Researcher: What surface does this 92-residue minibinder cover? The target is the quercetin 2,3-dioxygenase C-terminal cupin domain-containing protein from Methyloglobulus sp., possibly just one domain of it.

Target sequence: MVQTKTTRIEPTLCKKFLNQPDYINRLSCILSPDGLDGSLVIQQDALVYYYLATSANSLTYTAKSENRRIFIYLIAGDISINTEKLMKGDGCGLIGYRNIELTTSTDAEFLLFDLKD

Starting binder: MELLKTVRFETPNGEVEYRVYRRREGDREIYIIRNLSDVVAEVPEDASMEEVLRSLIRQLDAFKASGGDISLIVENAGDFERLRELILERLR

Backbone model:
Amino acid sequence: MVQTKTTRIEPTLCKKFLNQPDYINRLSCILSPDGLDGSLVIQQDALVYYYLATSANSLTYTAKSENRRIFIYLIAGDISINTEKLMKGDGCGLIGYRNIELTTSTDAEFLLFDLKD
Amino acid sequence: MELLKTVRFETPNGEVEYRVYRRREGDREIYIIRNLSDVVAEVPEDASMEEVLRSLIRQLDAFKASGGDISLIVENAGDFERLRELILERLR
Repeated sequence: MVQTKTTRIEPTLCKKFLNQPDYINRLSCILSPDGLDGSLVIQQDALVYYYLATSANSLTYTAKSENRRIFIYLIAGDISINTEKLMKGDGCGLIGYRNIELTTSTDAEFLLFDLKD
Repeated sequence: MELLKTVRFETPNGEVEYRVYRRREGDREIYIIRNLSDVVAEVPEDASMEEVLRSLIRQLDAFKASGGDISLIVENAGDFERLRELILERLR
């Protein structure tokens, strides 16, 4: 059932973000092939990260290796990826980039996928 | 950026449209997938996680249709349910 009316809507991915600060203003690995940083183990050669901003920030994501495909999906707020601006609901695919420069708005929320080529 | 493709999906709320833009610099490519439908109606501020993940899947399908390929999403029947379950479990 869709949440109704008056209650402040919790962040879409996590009801407990105040109790789990690992992803606040930093990329937090949530899925990986080897359980990185307490992430859940998946069988694919892929990393999935979650980010929830409470302040504007700039960061560099370094791909797992040289031949990765990166996909970023913006759930809320605004981000800039290597000077390209994304708005809520936009996606960004990157092929052949080892380092990716990100800037976030104060309310940005996004997923980042680092995938096998 | 060059407009590469327009991708359309049928949803329970009607047809939605995405435009895929690409820029190439040697062996490097960057794609931007813009949802030109009513984004607020498709993924409202109070969206459930399922609604968010459905929009994500459409974005990934648009990326794939434009020459991008994502092995995690396309290698397995039921990829949406598996992706959803894993993300929700980790962030519970």

Modeller: It covers a largely hydrophobic sheet face and nearby loops. The binder's third strand pairs with target G91 to I95, and its two helices lie across the face. All structures and outcomes here are computed, so experiments might show something different.

Researcher: With that design as the template, what do D46E, D69E and R90E do together? Binder D46 has no steady contact, D69 hydrogen-bonds through its backbone to target R69, and R90, in helix 2, rests on target I30 and L40.

Modeller: Predicted binding is essentially unchanged, so the template stays. E46 remains free and E69 keeps the backbone bond. E90 still reaches target L40 and forms a salt bridge with target K16, though contacts lost elsewhere may offset that.

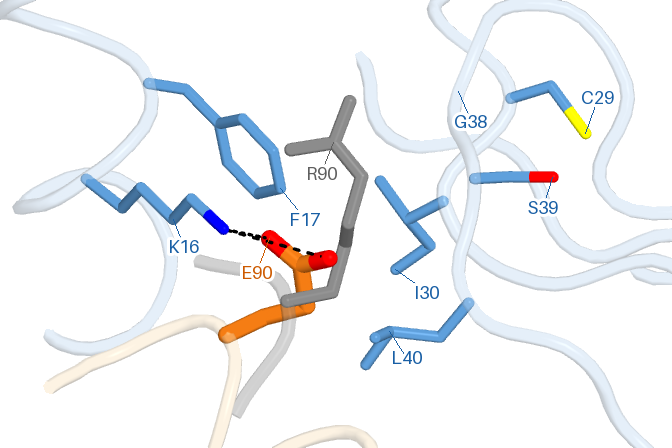
R90E near target K16, I30 and L40, with the old side chain gray, the new one orange and target residues blue. Dashes in these pictures mark polar contacts in a single prediction; the text follows the consensus of the predictions, so the two can differ.

Researcher: What about R34H? On strand 3, the arginine bonds to the backbone of target K85 and pairs with target D90.

Modeller: It makes no real difference to predicted binding and is not kept. Histidine packs against D90 and hydrogen-bonds to it, which probably substitutes for the salt bridge.

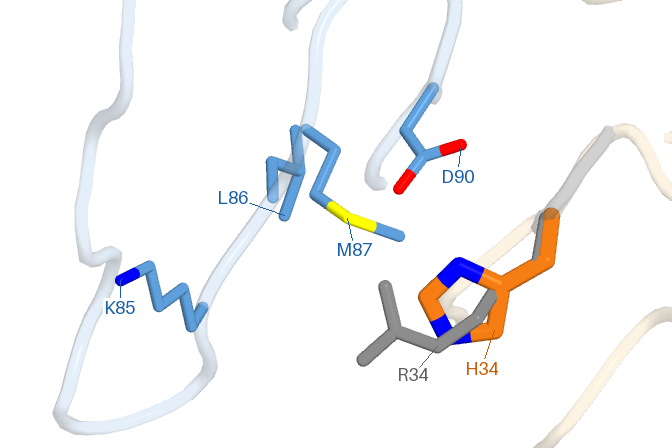
R34H beside target K85, L86, M87 and D90.

Researcher: And D79Y, at a helix 2 position with no steady target contact?

Modeller: Predicted binding is stronger, and this mutant becomes the template. The tyrosine makes no steady contact either, but the pose shifts, bringing binder I32 onto target L86 and binder R34 onto target M87. The effect seems indirect, and the contacts leave its cause unclear.

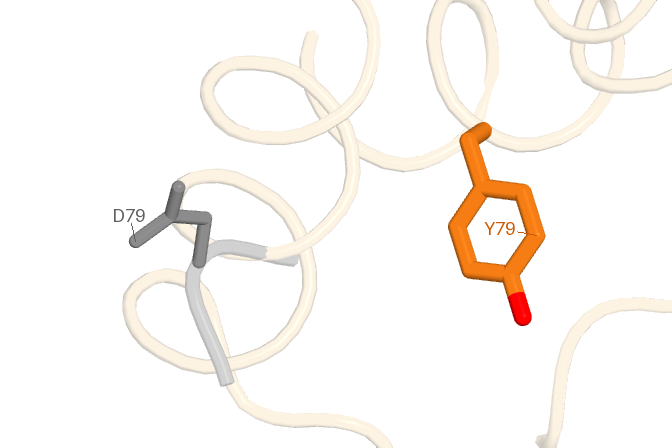
D79Y, with the old binder laid onto the new pose and no target residue close enough to draw.

Researcher: Binder R28, on strand 3, lies against target G96 and Y97. How does R28M fare?

Modeller: Predicted binding holds level, and R28 stays. Methionine covers the same residues, suggesting that the positive charge is dispensable.

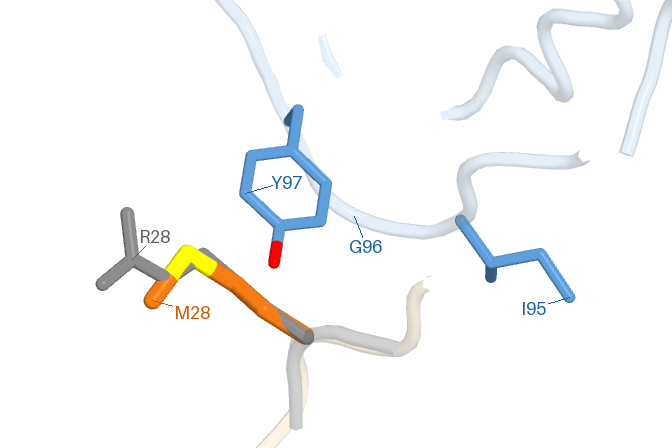
R28M next to target I95, G96 and Y97.

Researcher: In helix 2, I87 sits against target I30 and Y50. What happens with I87K?

Modeller: That is predicted to weaken binding, so it is dropped. Lysine finds no steady partner and the pose moves. A charged amine is probably a poor replacement for a branched hydrocarbon on this nonpolar patch.

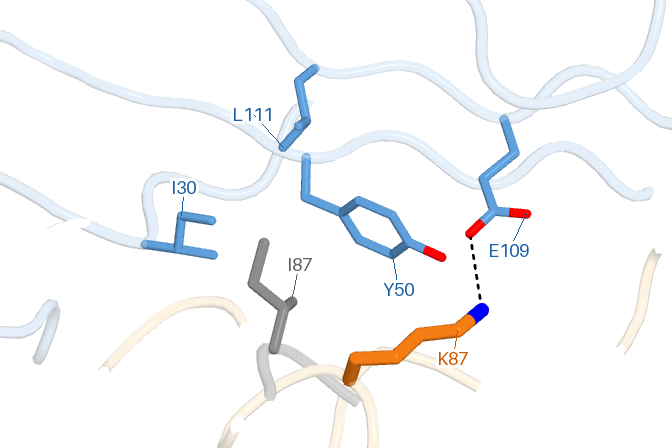
I87K with target I30, Y50, E109 and L111.

Researcher: What does I33T do? This strand 3 isoleucine touches target F71 and shares a backbone hydrogen bond with target G91.

Modeller: Predicted binding is about the same, and the template stands. Threonine loses F71 but preserves the strand pairing and adds a bond to the G91 backbone, which may compensate.

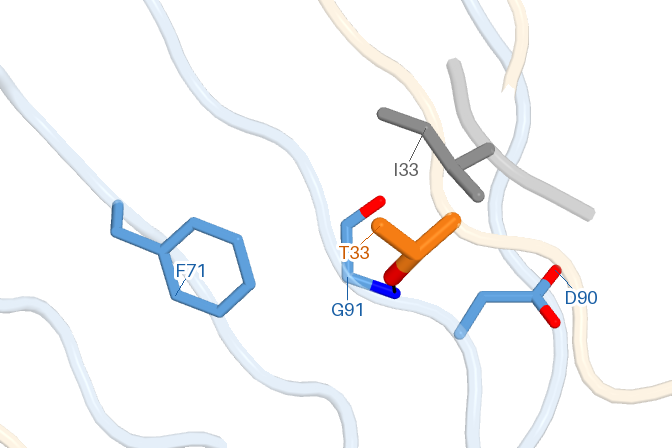
I33T near target F71, D90 and G91.

Researcher: Take R23Y, F80I and R84Q together. Binder R23, on strand 2, forms a salt bridge with target E84 and bonds to the backbone of target N82. In helix 2, F80 contacts target F71, Y73 and F113, while R84 lies on target I75 and pairs with target E109.

Modeller: The combination is predicted to impair binding and is discarded. The pose shifts, binder Y23 only grazes target Y97, and I80 and Q84 have no steady contacts. Losing aromatic packing and charge pairing could both matter, but no single mutation can be blamed.

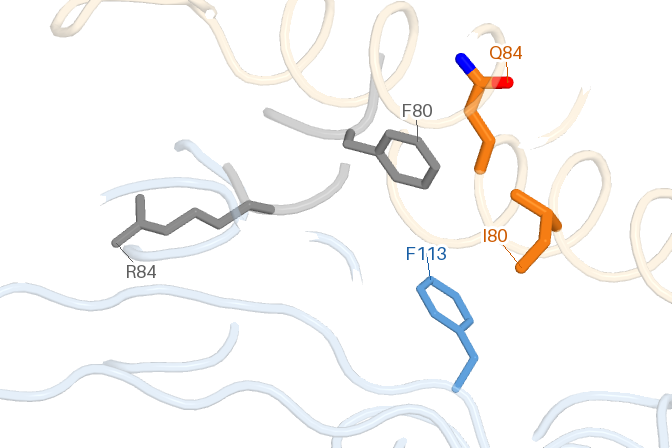
F80I and R84Q near target F113, with the old binder laid onto the new pose.

Researcher: In helix 1, L56 leans on target F113. What comes of L56K?

Modeller: Predicted binding is weaker, so leucine stays. The lysine lies against target Y73 instead, and binder I32 and R34 lose target L86 and M87. Bringing a charge onto this aromatic surface is probably costly.

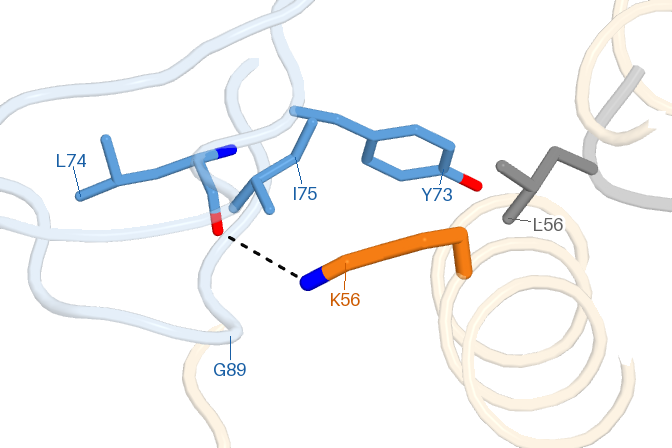
L56K near target Y73, L74, I75 and G89, with the old binder laid onto the new pose.

Researcher: And the opposite charge, L56D, replacing that same contact with F113?

Modeller: This too is predicted to weaken binding and is set aside. The short aspartate scarcely reaches target F113. Since both charges fare worse, the position appears to prefer a nonpolar side chain.

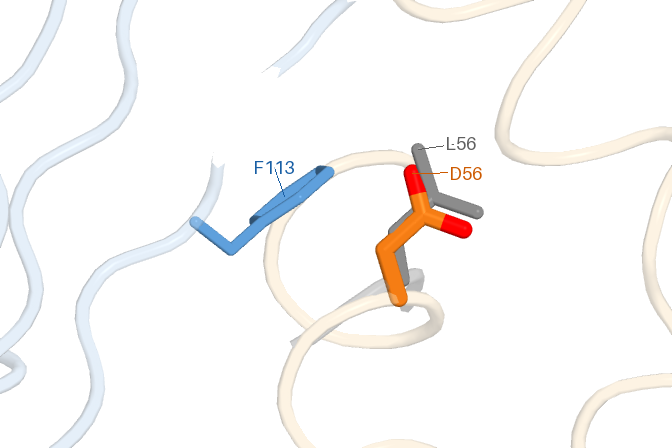
L56D beside target F113.

Researcher: L88, in helix 2, rests on target Y50. How does L88F compare?

Modeller: Predicted binding is weaker, and the template keeps L88. Phenylalanine still meets Y50, but binder R23, I32 and R34 lose packing along the target's E84 to M87 stretch. The larger ring may disturb how the binder sits.

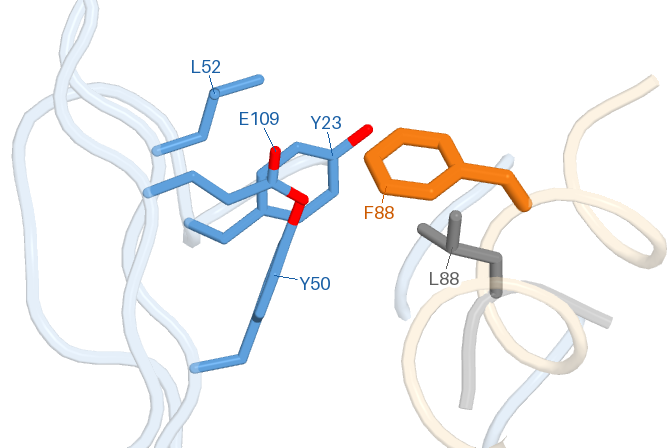
L88F among target Y23, Y50, L52 and E109.

Researcher: What about E75Q? That helix 2 glutamate has no steady partner on the target.

Modeller: It is predicted to improve binding, so Q75 joins Y79 in the template. Glutamine has no steady partner either, though binder E50 now touches target I42 and binder F80 reaches target L111. Removing a negative charge may help the helix settle, but the contacts don't establish that.

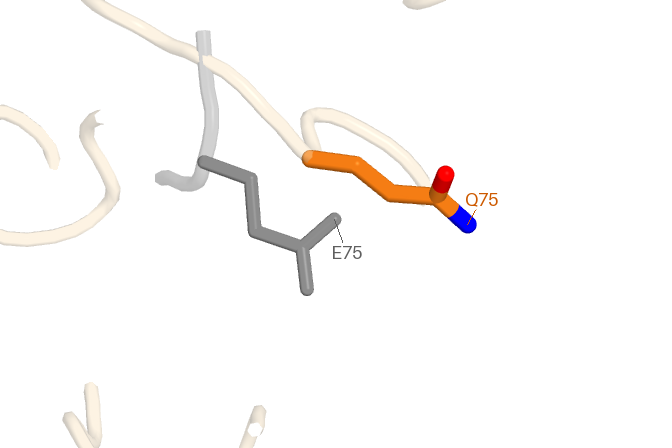
E75Q, with the old binder laid onto the new pose and no target residue within drawing range.

Researcher: On this template, I87 still contacts target I30 and Y50. What does I87K do here?

Modeller: Once more predicted binding is weaker, and isoleucine is retained. The pose shifts and lysine ends up against target F17. In both backgrounds it leaves I30 and Y50, which supports a hydrophobic preference there.

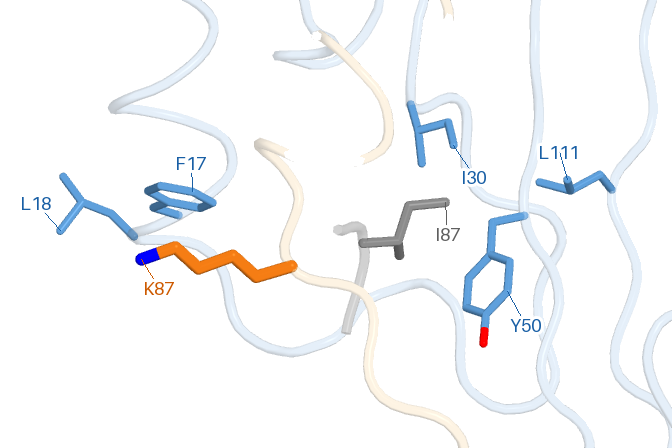
I87K with target F17, L18, I30, Y50 and L111.

Researcher: The binder's first residue, M1, lies against target E84. What is the effect of M1Q?

Modeller: The mutation is predicted to impair binding and is left out. Glutamine hardly meets E84, and nearby binder I30 trades target C92 for Y97. Methionine may help organize the packing at this edge.

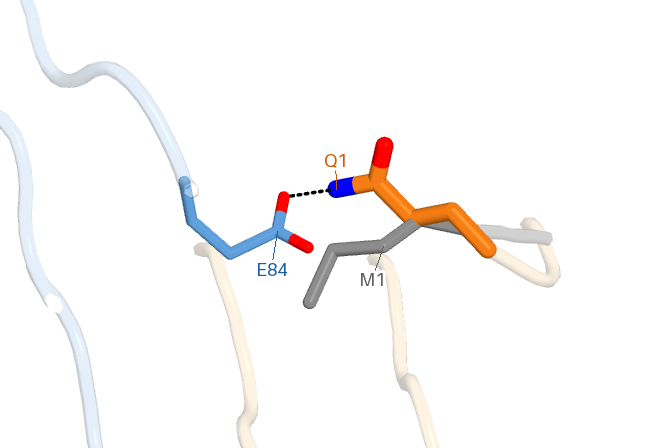
M1Q next to target E84.

Researcher: How about I33L, R54A and D61E? Binder I33 contacts target F71 and G91. In helix 1, R54 touches target I42, and D61 forms a salt bridge with target R69.

Modeller: Together they are predicted to strengthen binding, and all three enter the template. L33 keeps the isoleucine's contacts, while A54 just brushes target Q44. E61 makes a backbone bond to target R69 and lies against target K116. Binder Y18 and N35 also gain target G89, and binder I57 gains target Q44. Helix 1 may be seated better, but the credit belongs to the set.

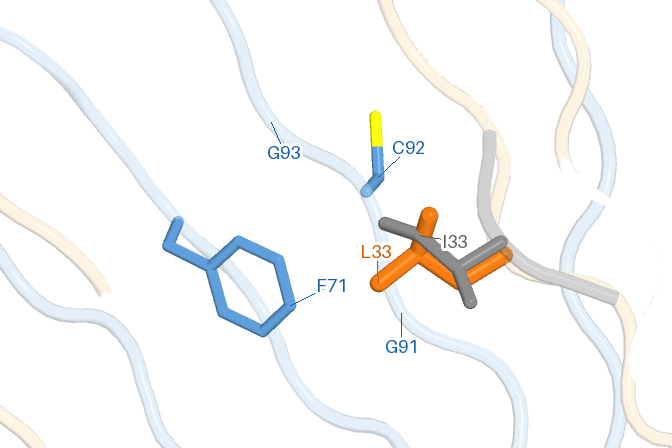
I33L beside target F71, G91, C92 and G93.

Researcher: Binder R28 still covers target G96 and Y97. What does R28S give?

Modeller: Predicted binding stays much the same, so arginine remains. Serine keeps both contacts and bonds to the G96 backbone. Taken with methionine, this suggests a tolerant position.

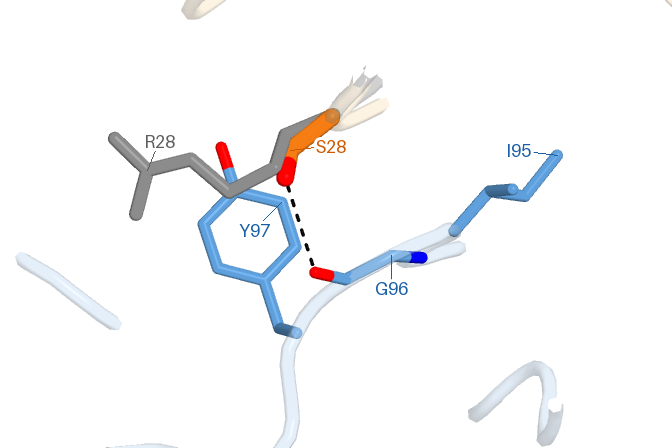
R28S alongside target I95, G96 and Y97.

Researcher: And R90N, where the arginine rests on target L40?

Modeller: Predicted binding is weaker, and the template is unchanged. Asparagine makes no steady contact, and binder E61 loses target K116. Glutamate reached L40 in the earlier combined mutant, so length may matter more than charge.

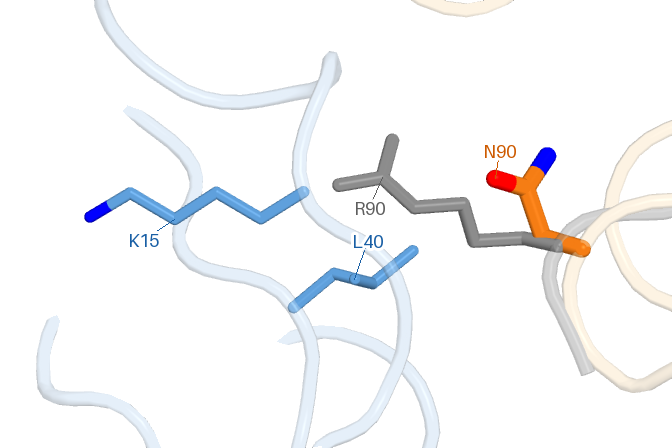
R90N near target K15 and L40.

Researcher: At the end of helix 2, L91 touches target Y23. What happens with L91W?

Modeller: Predicted binding is much weaker, so leucine stays. Tryptophan spreads over target F17, L18, P21 and Y23, but the pose shifts. Binder I57 leaves target A46 and L115, and binder L60 loses its backbone bond to target R69. The bulky ring probably gains local packing at the expense of helix 1.

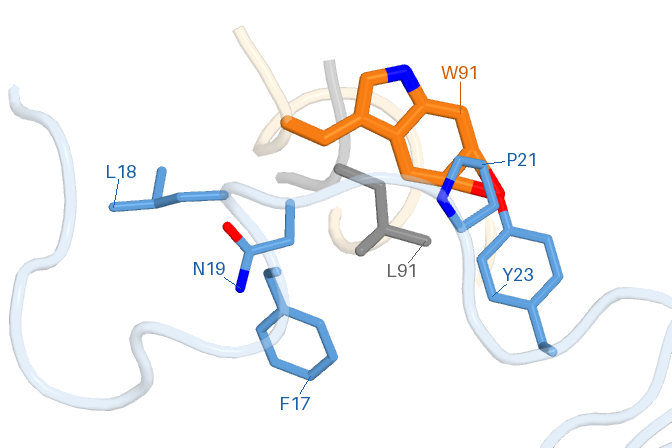
L91W with target F17, L18, N19, P21 and Y23, the old binder laid onto the new pose.

Researcher: Consider D27S, E29D and R90L. Binder D27, in a loop, grazes target I95 and G96, E29 pairs backbone to backbone with target I95, and R90 lies on target L40.

Modeller: These are predicted to impair binding severely, and none is kept. S27 and D29 behave like their predecessors, while L90 only skims target L13 and L40. Binder L60 loses its bond to target R69, and binder K64 comes close to that like charge. Poor reach at binder position 90 would fit the asparagine result, but this mutant doesn't isolate it.

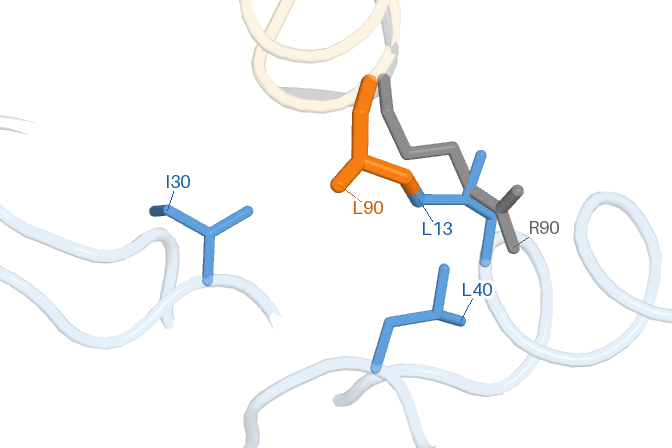
R90L near target L13, I30 and L40, with the old binder laid onto the new pose.

Researcher: Which design comes out best overall?

Modeller: The one carrying I33L, R54A, D61E, E75Q and D79Y. Its predicted binding is far stronger than the starting design's, and its interface is modelled with confidence.

Final binder: MELLKTVRFETPNGEVEYRVYRRREGDREIYILRNLSDVVAEVPEDASMEEVLASLIRQLEAFKASGGDISLIVQNAGYFERLRELILERLR

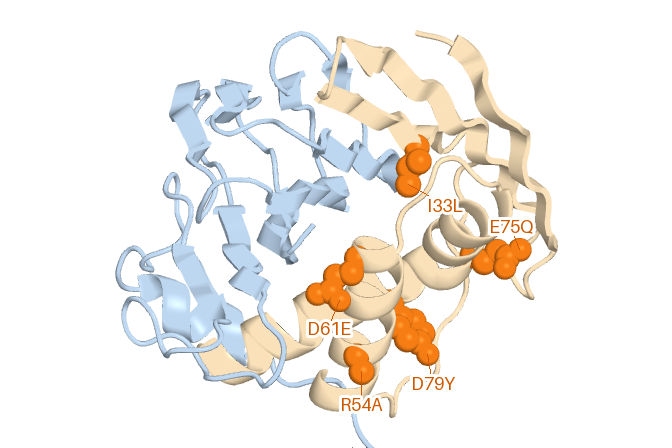
The whole final complex, with the target pale blue, the binder pale orange and side chains that differ from the start as orange spheres.

Researcher: So what does this target want from a binder?

Modeller: The predictions favor a paired strand beside well-fitted hydrophobic packing. The backbones of binder E29, Y31 and L33 bond to target I95, G93 and G91, and side chains at binder positions 28, 33 and 34 allow some variation. Binder L60 and F80 cover the aromatic patch around target F71 and F113. Binder R23 and R84 pair with target E84 and E109, although they and F80 were only changed as a group.

Moderately sized nonpolar residues are favored at binder positions 87, 88 and 91, facing target I30, Y50 and Y23, along with leucine at 56, methionine at 1 and a side chain at 90 long enough to reach target L40. Away from direct contact, Q75 and Y79 are each preferred to the original acids, while L33, A54 and E61 are supported as a set.

The predictions argue against charges at binder positions 56 and 87, bulky rings at 88 and 91, and shortening 90. Extra local contacts are no advantage if they displace the rest of the binder.